The site posed a problem of mixed chemistry: a strand surface rich in threonine and valine, which offer little to grip, bordered by loops whose polar side chains and backbone need hydrogen-bond partners if they are to be buried. It belonged to a CARDB domain-containing protein from a Planctomycetota bacterium, and the binder was a nanobody. Every structure here was computed, and every gain, loss or tie was likewise an estimate, with nothing measured.

Target sequence: MYNQAASRQSVTNGTNQFSPAMPMSGANTVRASVTVYNLGGATSLTVTFQSSNDLQNWMSETADTGFVVGTAFTAARTISNAYVRLMYTVVGTGTLVCAADVYSSQQ

Starting nanobody: EVQLVESGGGLVQAGGSLRLSCVASGISIRGELLAWYRQPPGNERDWVATIIGGKIHYADSVKGRFTVSRDNAKNTLYLQMNSLEPEDTATYYCWDAPEDIWGQGTLVTVSS

A model of the two together, with the target as the first chain:
């Protein structure tokens, strides 16, 4: 299953940005393709899957780090909660621009 | 509740050293995305360093002088600051990115 988490997301250092929540809908595995269009002075982008059952309390999976200009995939993450989202975090300074697409499956 | 408490700031002469601590409660810092920032007097908050997983990234201005470490048993993040310069004068903050929580800061003053 495919969900576009962001098409052109600005992410500024010292804050987080989040995708909309996406229902797992019986899936238990997620992975994202992450595209960084420009780093805007940042060192890299870190992308973290977060999951929740109540859309209020979120737990983080292991973060995927080191995204630079271009497209790369996160590791696959096992999700037992009902909802998932991405958290975008800048490493370094400045503001970067990225996109992300989430793929979910059942194992 | 999640809290971060910085300590270890003070007055130090140029060339000196200080170790800052950031004690976390309400979260485990193991594997957590954590950062040090600083705010010089009258200026905006600047990035100092980030630790995520096994990787540590430093601002160019502090590379080779500052070292980040983590003690998971004490739930504490450290910033070892060596070869301090007057421009390192600032209030130092730790930031927990996932919870978007900042500590209250600890003041470091480096005299010339």
């Amino acid at each position: 299953m495919y969900n576009q988490a962001a098409s052109r997301q600005s992410v500024t250092n010292g804050t987080n940005q989040f995708s909309p929540a996406m229902p797992m809908s019986g899936a238990n595995t997620v992975r994202a393709s992450v595209t960084v269009y420009n780093l805007g002075g940042a060192t890299s982008l870190t992308v973290t899957f977060q999951s929740s059952n109540d859309l209020q309390n979120w737990m983080s999976e292991t973060a995927d780090t080191g995204f630079v200009v271009g497209t790369a995939f996160t590791a696959a993450r096992t999700i037992s909660n009902a909802y998932v989202r991405l958290m975008y975090t800048v490493v370094g300074t400045g503001t970067l621009v990225c996109a992300a697409d989430v793929y979910s499956s059942q194992q | 509740e999640v809290q971060l408490v910085e300590s270890g700031g003070g007055l130090v002469q140029a060339g000196g050293s200080l170790r800052l601590s950031c004690v976390a409660s309400g979260i485990s810092i193991r594997g957590e995305l954590l950062a040090w920032y600083r705010q010089p007097p009258g200026n905006e908050r600047d990035w100092v360093a980030t630790i995520i997983g096994g990787k540590i990234h430093y601002a160019d201005s502090v590379k080779g002088r500052f070292t980040v470490s983590r003690d998971n048993a004490k739930n504490t993040l450290y910033l070892q600051m060596n070869s301090l310069e007057p421009e390192d004068t600032a209030t130092y903050y730790c930031w927990d990115a996932p919870e978007d929580i900042w500590g209250q800061g600890t003041l470091v003053t480096v005299s010339s």

Numbering runs sequentially along each chain, without an antibody scheme. At the start, the binder's framework residues Y37, W47 and W102 met the target's loops at N13, G14 and G92. CDR1 and CDR2 lay over target T46, A63, T65, T89 and V91, while CDR3 reached G14 to N16, M87 and T89.

The first mutant changed A to N at position 97, in CDR3, and the modelled interaction got weaker. The binder's A97 had hydrogen-bonded through its backbone to target N16. With asparagine there was no reliable placement of the binder, so new contacts could not be read. The larger side chain may have lacked room so close to the target.

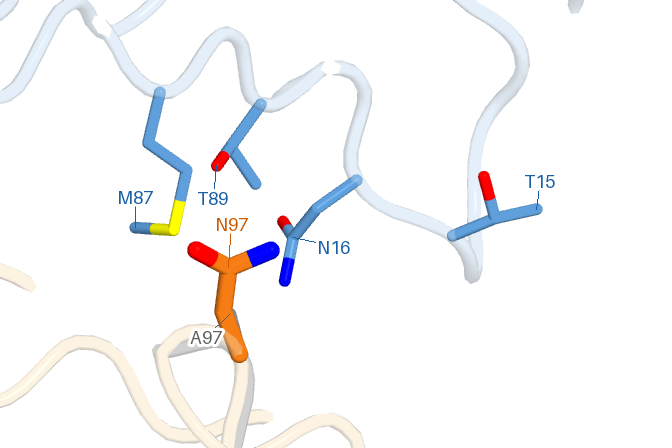
A to N at position 97, overlaid on the earlier pose near target T15, N16, M87 and T89, with the old side chain gray, the new one orange and the target's residues blue. The close-ups each come from a single predicted structure, whose polar contacts are dashed; the description keeps to bonds found in a majority of the models.

Changing T to E at position 50, in CDR2, also underperformed the starting design in silico. The threonine had rested against target V91, and the mutant could not be docked with certainty. A carboxylate beside a valine would plausibly lose water without gaining a partner.

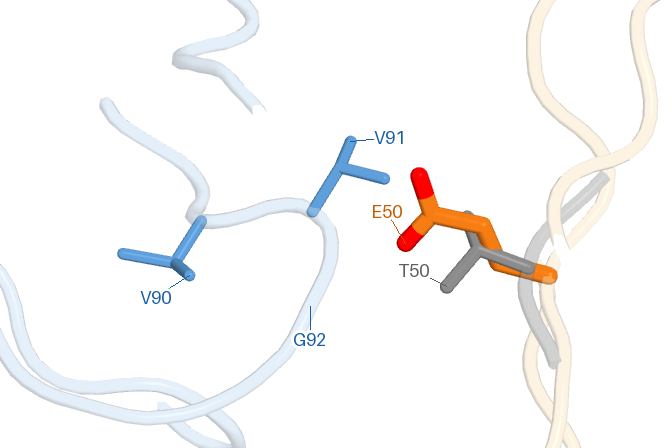
T to E at position 50, overlaid on the earlier pose beside target V90, V91 and G92.

With I to V at position 52, also in CDR2, the modelled interaction got much stronger. Isoleucine had touched target A63 and T65, whereas valine, one carbon shorter, kept only T65. The contacts alone did not explain the gain, though a smaller branched side chain may have let the loop settle more comfortably. This mutant became the working design.

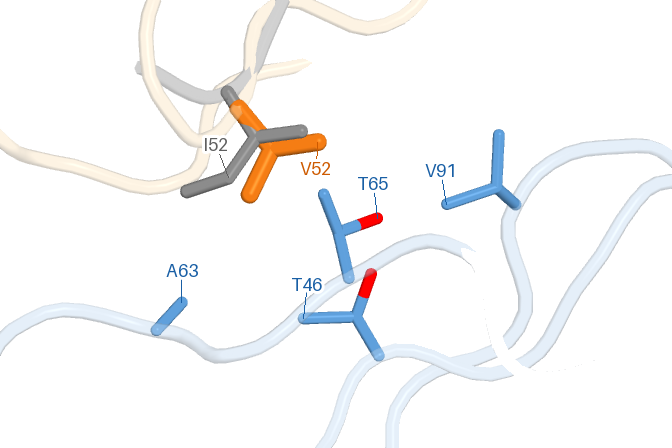
I to V at position 52, with target T46, A63, T65 and V91.

A change of A to E at position 97 underperformed the working design in silico by a wide margin. Where alanine had held its backbone against target N16, glutamate left the binding geometry unresolved. Like asparagine, it may have been too large, and it brought a charge as well.

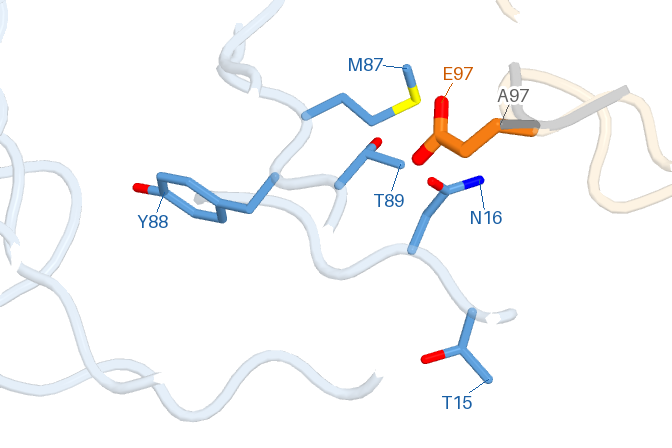
A to E at position 97, overlaid on the earlier pose near target T15, N16, M87, Y88 and T89.

Next door in CDR3, P to K at position 98 made the modelled interaction much weaker. Proline had lain against target M87, and no dependable complex emerged with lysine. A long, flexible, positive side chain may have been a poor substitute for the compact ring.

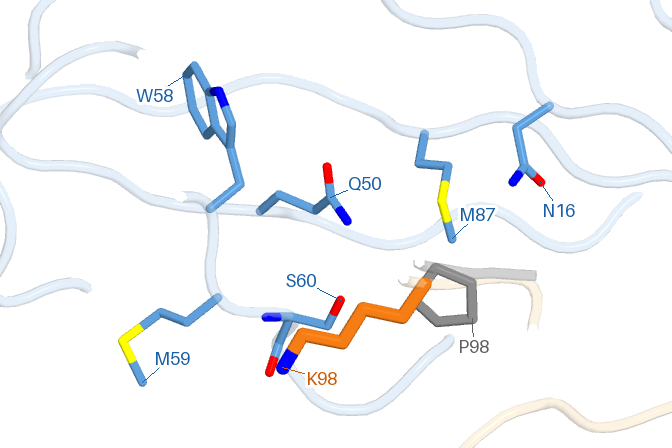
P to K at position 98, overlaid on the earlier pose near target N16, Q50, W58, M59, S60 and M87.

One mutant combined L to V at position 33, in CDR1, with A to S at position 97, and it underperformed in silico. Leucine had leaned on target T89, but valine only grazed T89 and A63. Serine kept the backbone bond to target N16 and added hydrogen bonds to N16 and T89. Those may not have made up for looser packing at position 33, although the effects of the two changes could not be separated.

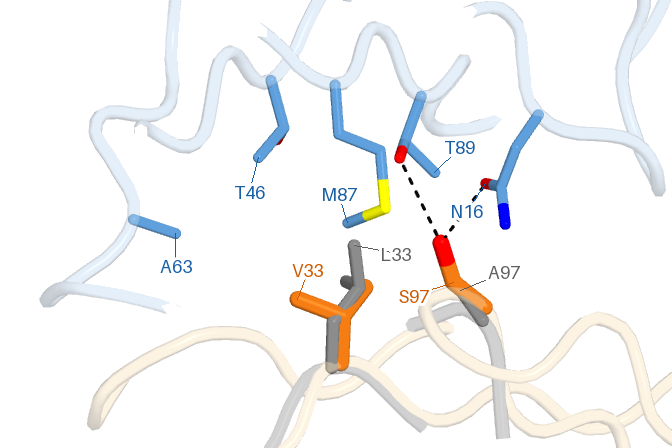
A to S at position 97 and L to V at position 33, with target N16, T46, A63, M87 and T89.

The modelled interaction weakened sharply when H to V at position 57, in CDR2, was paired with W to G at position 95, in CDR3. Histidine had contacted target V91, and tryptophan had spread across G14, T15, N16 and T89. The mutant had no trustworthy pose. Removing the broad indole seemed the likelier cause, but neither change was tried alone.

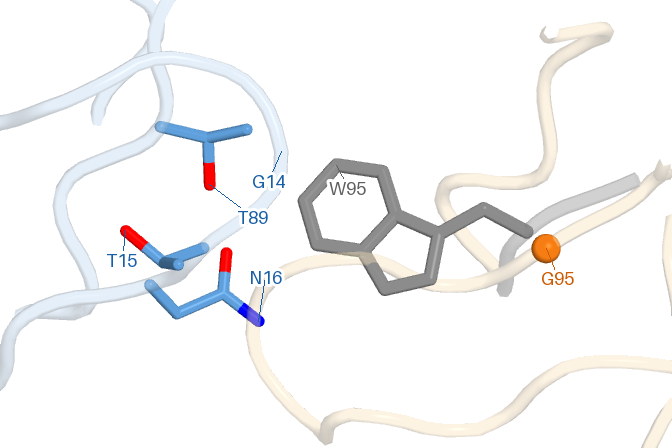
W to G at position 95, overlaid on the earlier pose with target G14, T15, N16 and T89.

Together, V to F at position 52 and P to I at position 98 heavily underperformed in silico. The old residues had met target T65 and M87 respectively, and the new ones could not be placed reliably. Crowding at position 52 would fit the earlier preference for valine over isoleucine, but the loss of proline could also have been responsible.

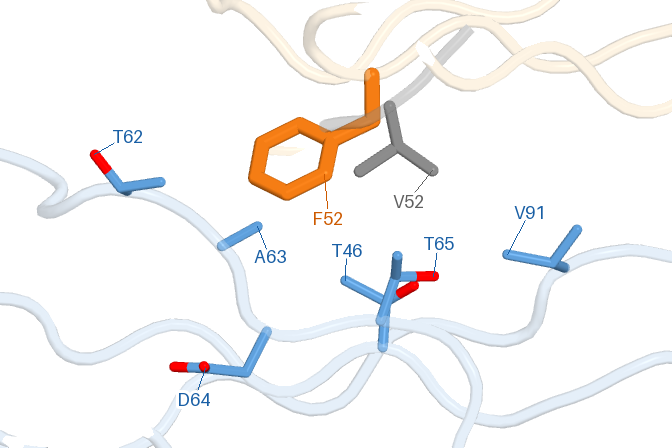
V to F at position 52, overlaid on the earlier pose near target T46, T62, A63, D64, T65 and V91.

For L to F at position 33, the modelled interaction got stronger. Leucine in the working design had reached only target T89, while phenylalanine covered T46, T89, V90 and V91. A flat ring probably suited this patch of short, branched side chains because it could bury several at once. The binder's neighbouring E32 also gained a hydrogen bond to the backbone of target A63. F33 joined V52 in the working design.

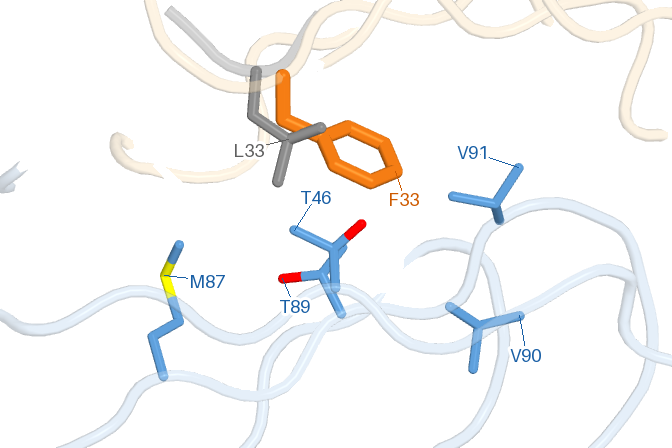
L to F at position 33, with target T46, M87, T89, V90 and V91.

Changing P to D at position 98 left the modelled interaction much weaker. The contact with target M87 disappeared, aspartate found no lasting partner, and the binder adopted another pose. Proline's rigidity may have been helping to hold this version of CDR3 in place.

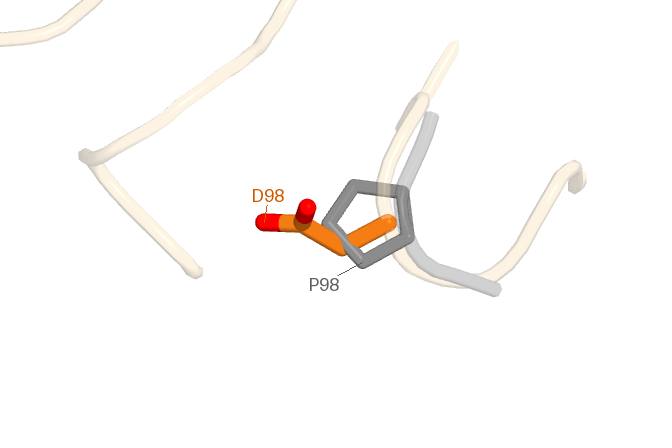
P to D at position 98, with the old binder overlaid on the new pose and no target residue near enough to draw.

The mutant with F to P at position 33 greatly underperformed in silico. The ring's coverage of target T46 and T89 to V91 gave way to an uncertain pose. Proline could hardly span the same patch, and it may also have distorted CDR1.

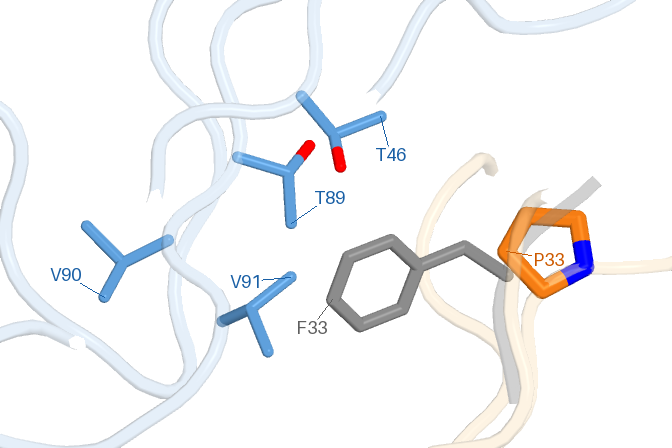
F to P at position 33, overlaid on the earlier pose with target T46, T89, V90 and V91.

A mutant carrying I to T at position 56, in CDR2, and D to S at position 100, in CDR3, outperformed the working design in silico. Position 56 had no persistent contact with the target before or after, and position 100 only brushed target N16 with either residue. Elsewhere, the binder's P98 gained a backbone hydrogen bond to N16, while E32 lost its bond to target A63, T50 eased away from V91, and W95 lost T89. These mixed shifts did not clearly account for the gain, and neither change could be credited alone. Both were carried forward.

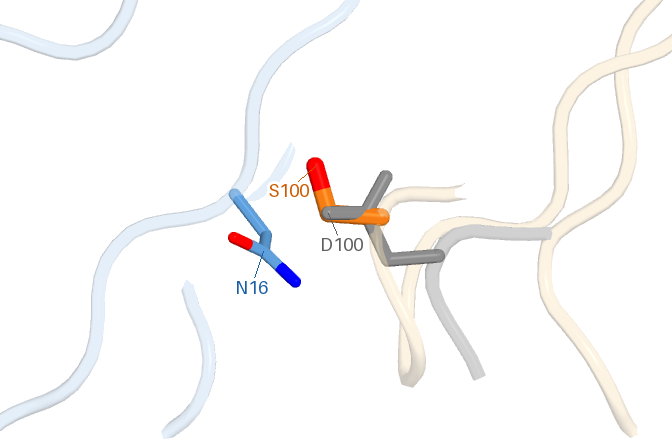
D to S at position 100, with target N16.

On this background, P to D at position 98 was tried again, and the modelled interaction got stronger. Proline had touched target M87 and bonded through its backbone to N16. Aspartate gave up that bond but stayed against M87 and hydrogen-bonded to target S60, while the binder's S100 gained a hydrogen bond to N16. The same change had been very costly before T56 and S100 were present. One possible reason was that the earlier D100 had put a second negative charge nearby in the loop, disfavoring this arrangement. D98 entered the working design.

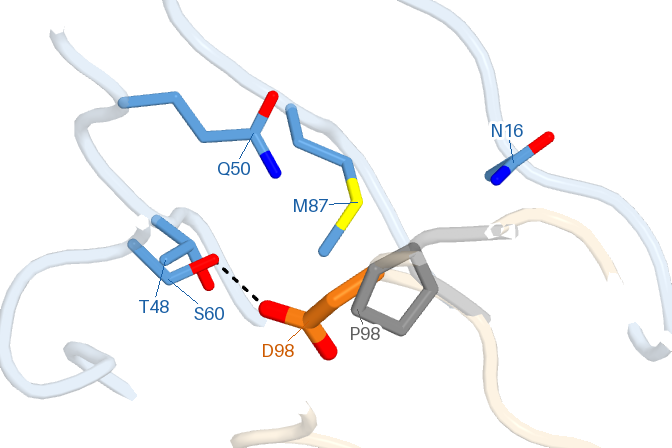
P to D at position 98, with target N16, T48, Q50, S60 and M87.

With F to G at position 33, the modelled interaction became far weaker. The packing over target T46, T89, V90 and V91 was lost, and the binder moved to a different pose in which glycine just skimmed target F73. The result supported the idea that the ring anchored the binder on the strands.

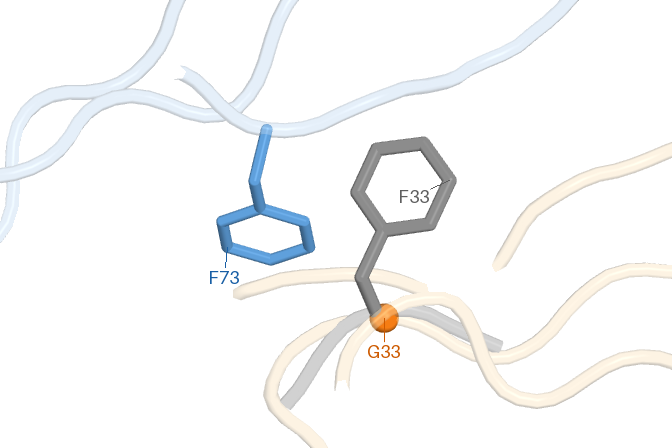
F to G at position 33, with the old binder overlaid on the new pose and target F73 drawn.

Swapping T to V at position 50 underperformed markedly in silico. Threonine had by then only a faint contact with target V91. Valine sat more firmly against it, and the binder's V52 gained contact with target T46, so the contacts did not explain the loss. Since glutamate had also done worse here, threonine's combination of small size and a hydroxyl may have mattered.

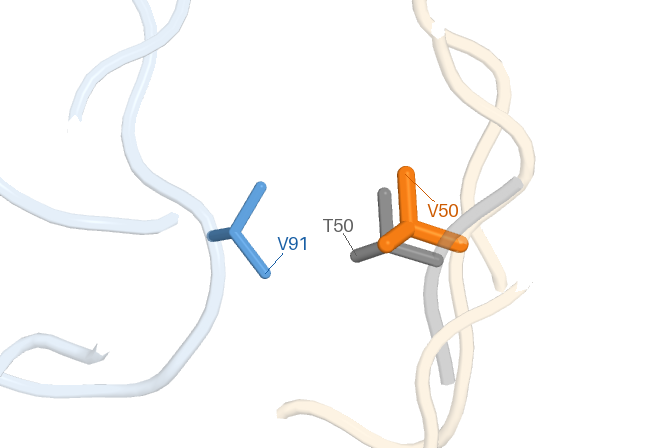
T to V at position 50, with target V91.

A change of S to T at position 28, in CDR1, left the modelled interaction essentially unchanged. Neither residue engaged the target consistently, so the extra methyl group presumably had little to act on. The working design kept serine.

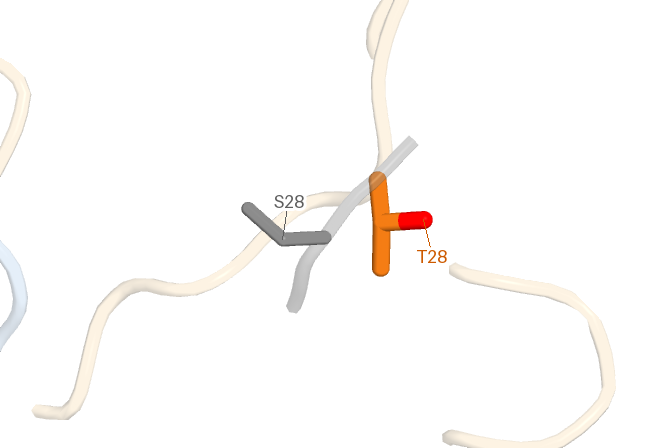
S to T at position 28, with no target residue near enough to draw.

The best design overall carried F33, V52, T56, D98 and S100. It far outperformed the start in silico, and its interface was predicted with confidence. In that model the binder's E32 again hydrogen-bonded to the backbone of target A63, and also lay against T62.

Final nanobody: EVQLVESGGGLVQAGGSLRLSCVASGISIRGEFLAWYRQPPGNERDWVATIVGGKTHYADSVKGRFTVSRDNAKNTLYLQMNSLEPEDTATYYCWDADESIWGQGTLVTVSS

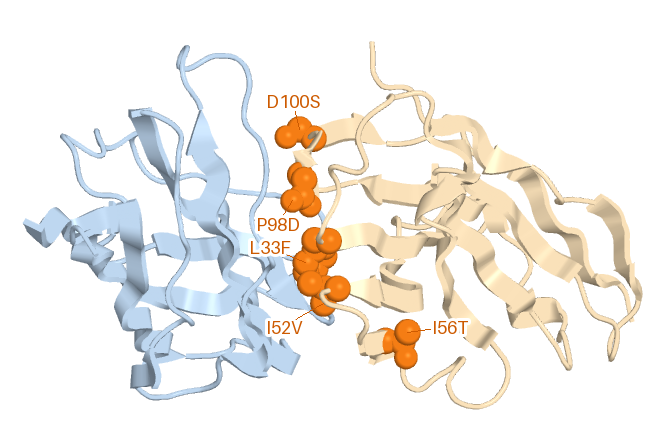
The whole final complex, with the target pale blue, the binder pale orange and the side chains that differ from the start as orange spheres.

On the target's strands, the predictions favored a broad aromatic ring at binder position 33, over T46 and T89 to V91, and a small branched valine at position 52, against T65. They favored keeping threonine at position 50, although valine made more contact. Along the target's N13 to N16 loop, every retained design had binder Y37, W95 and W102, with A97 offering its backbone to N16. Binder W47 against target G92 and H57 against V91 were also kept throughout, though of these residues only A97 was changed on its own.

At the polar edge, the predictions favored binder D98 reaching target S60 and S100 bonding to N16, but aspartate helped only once T56 and S100 were in place. They argued against glycine or proline at position 33, glutamate or valine at 50, asparagine or glutamate at 97, and lysine at 98.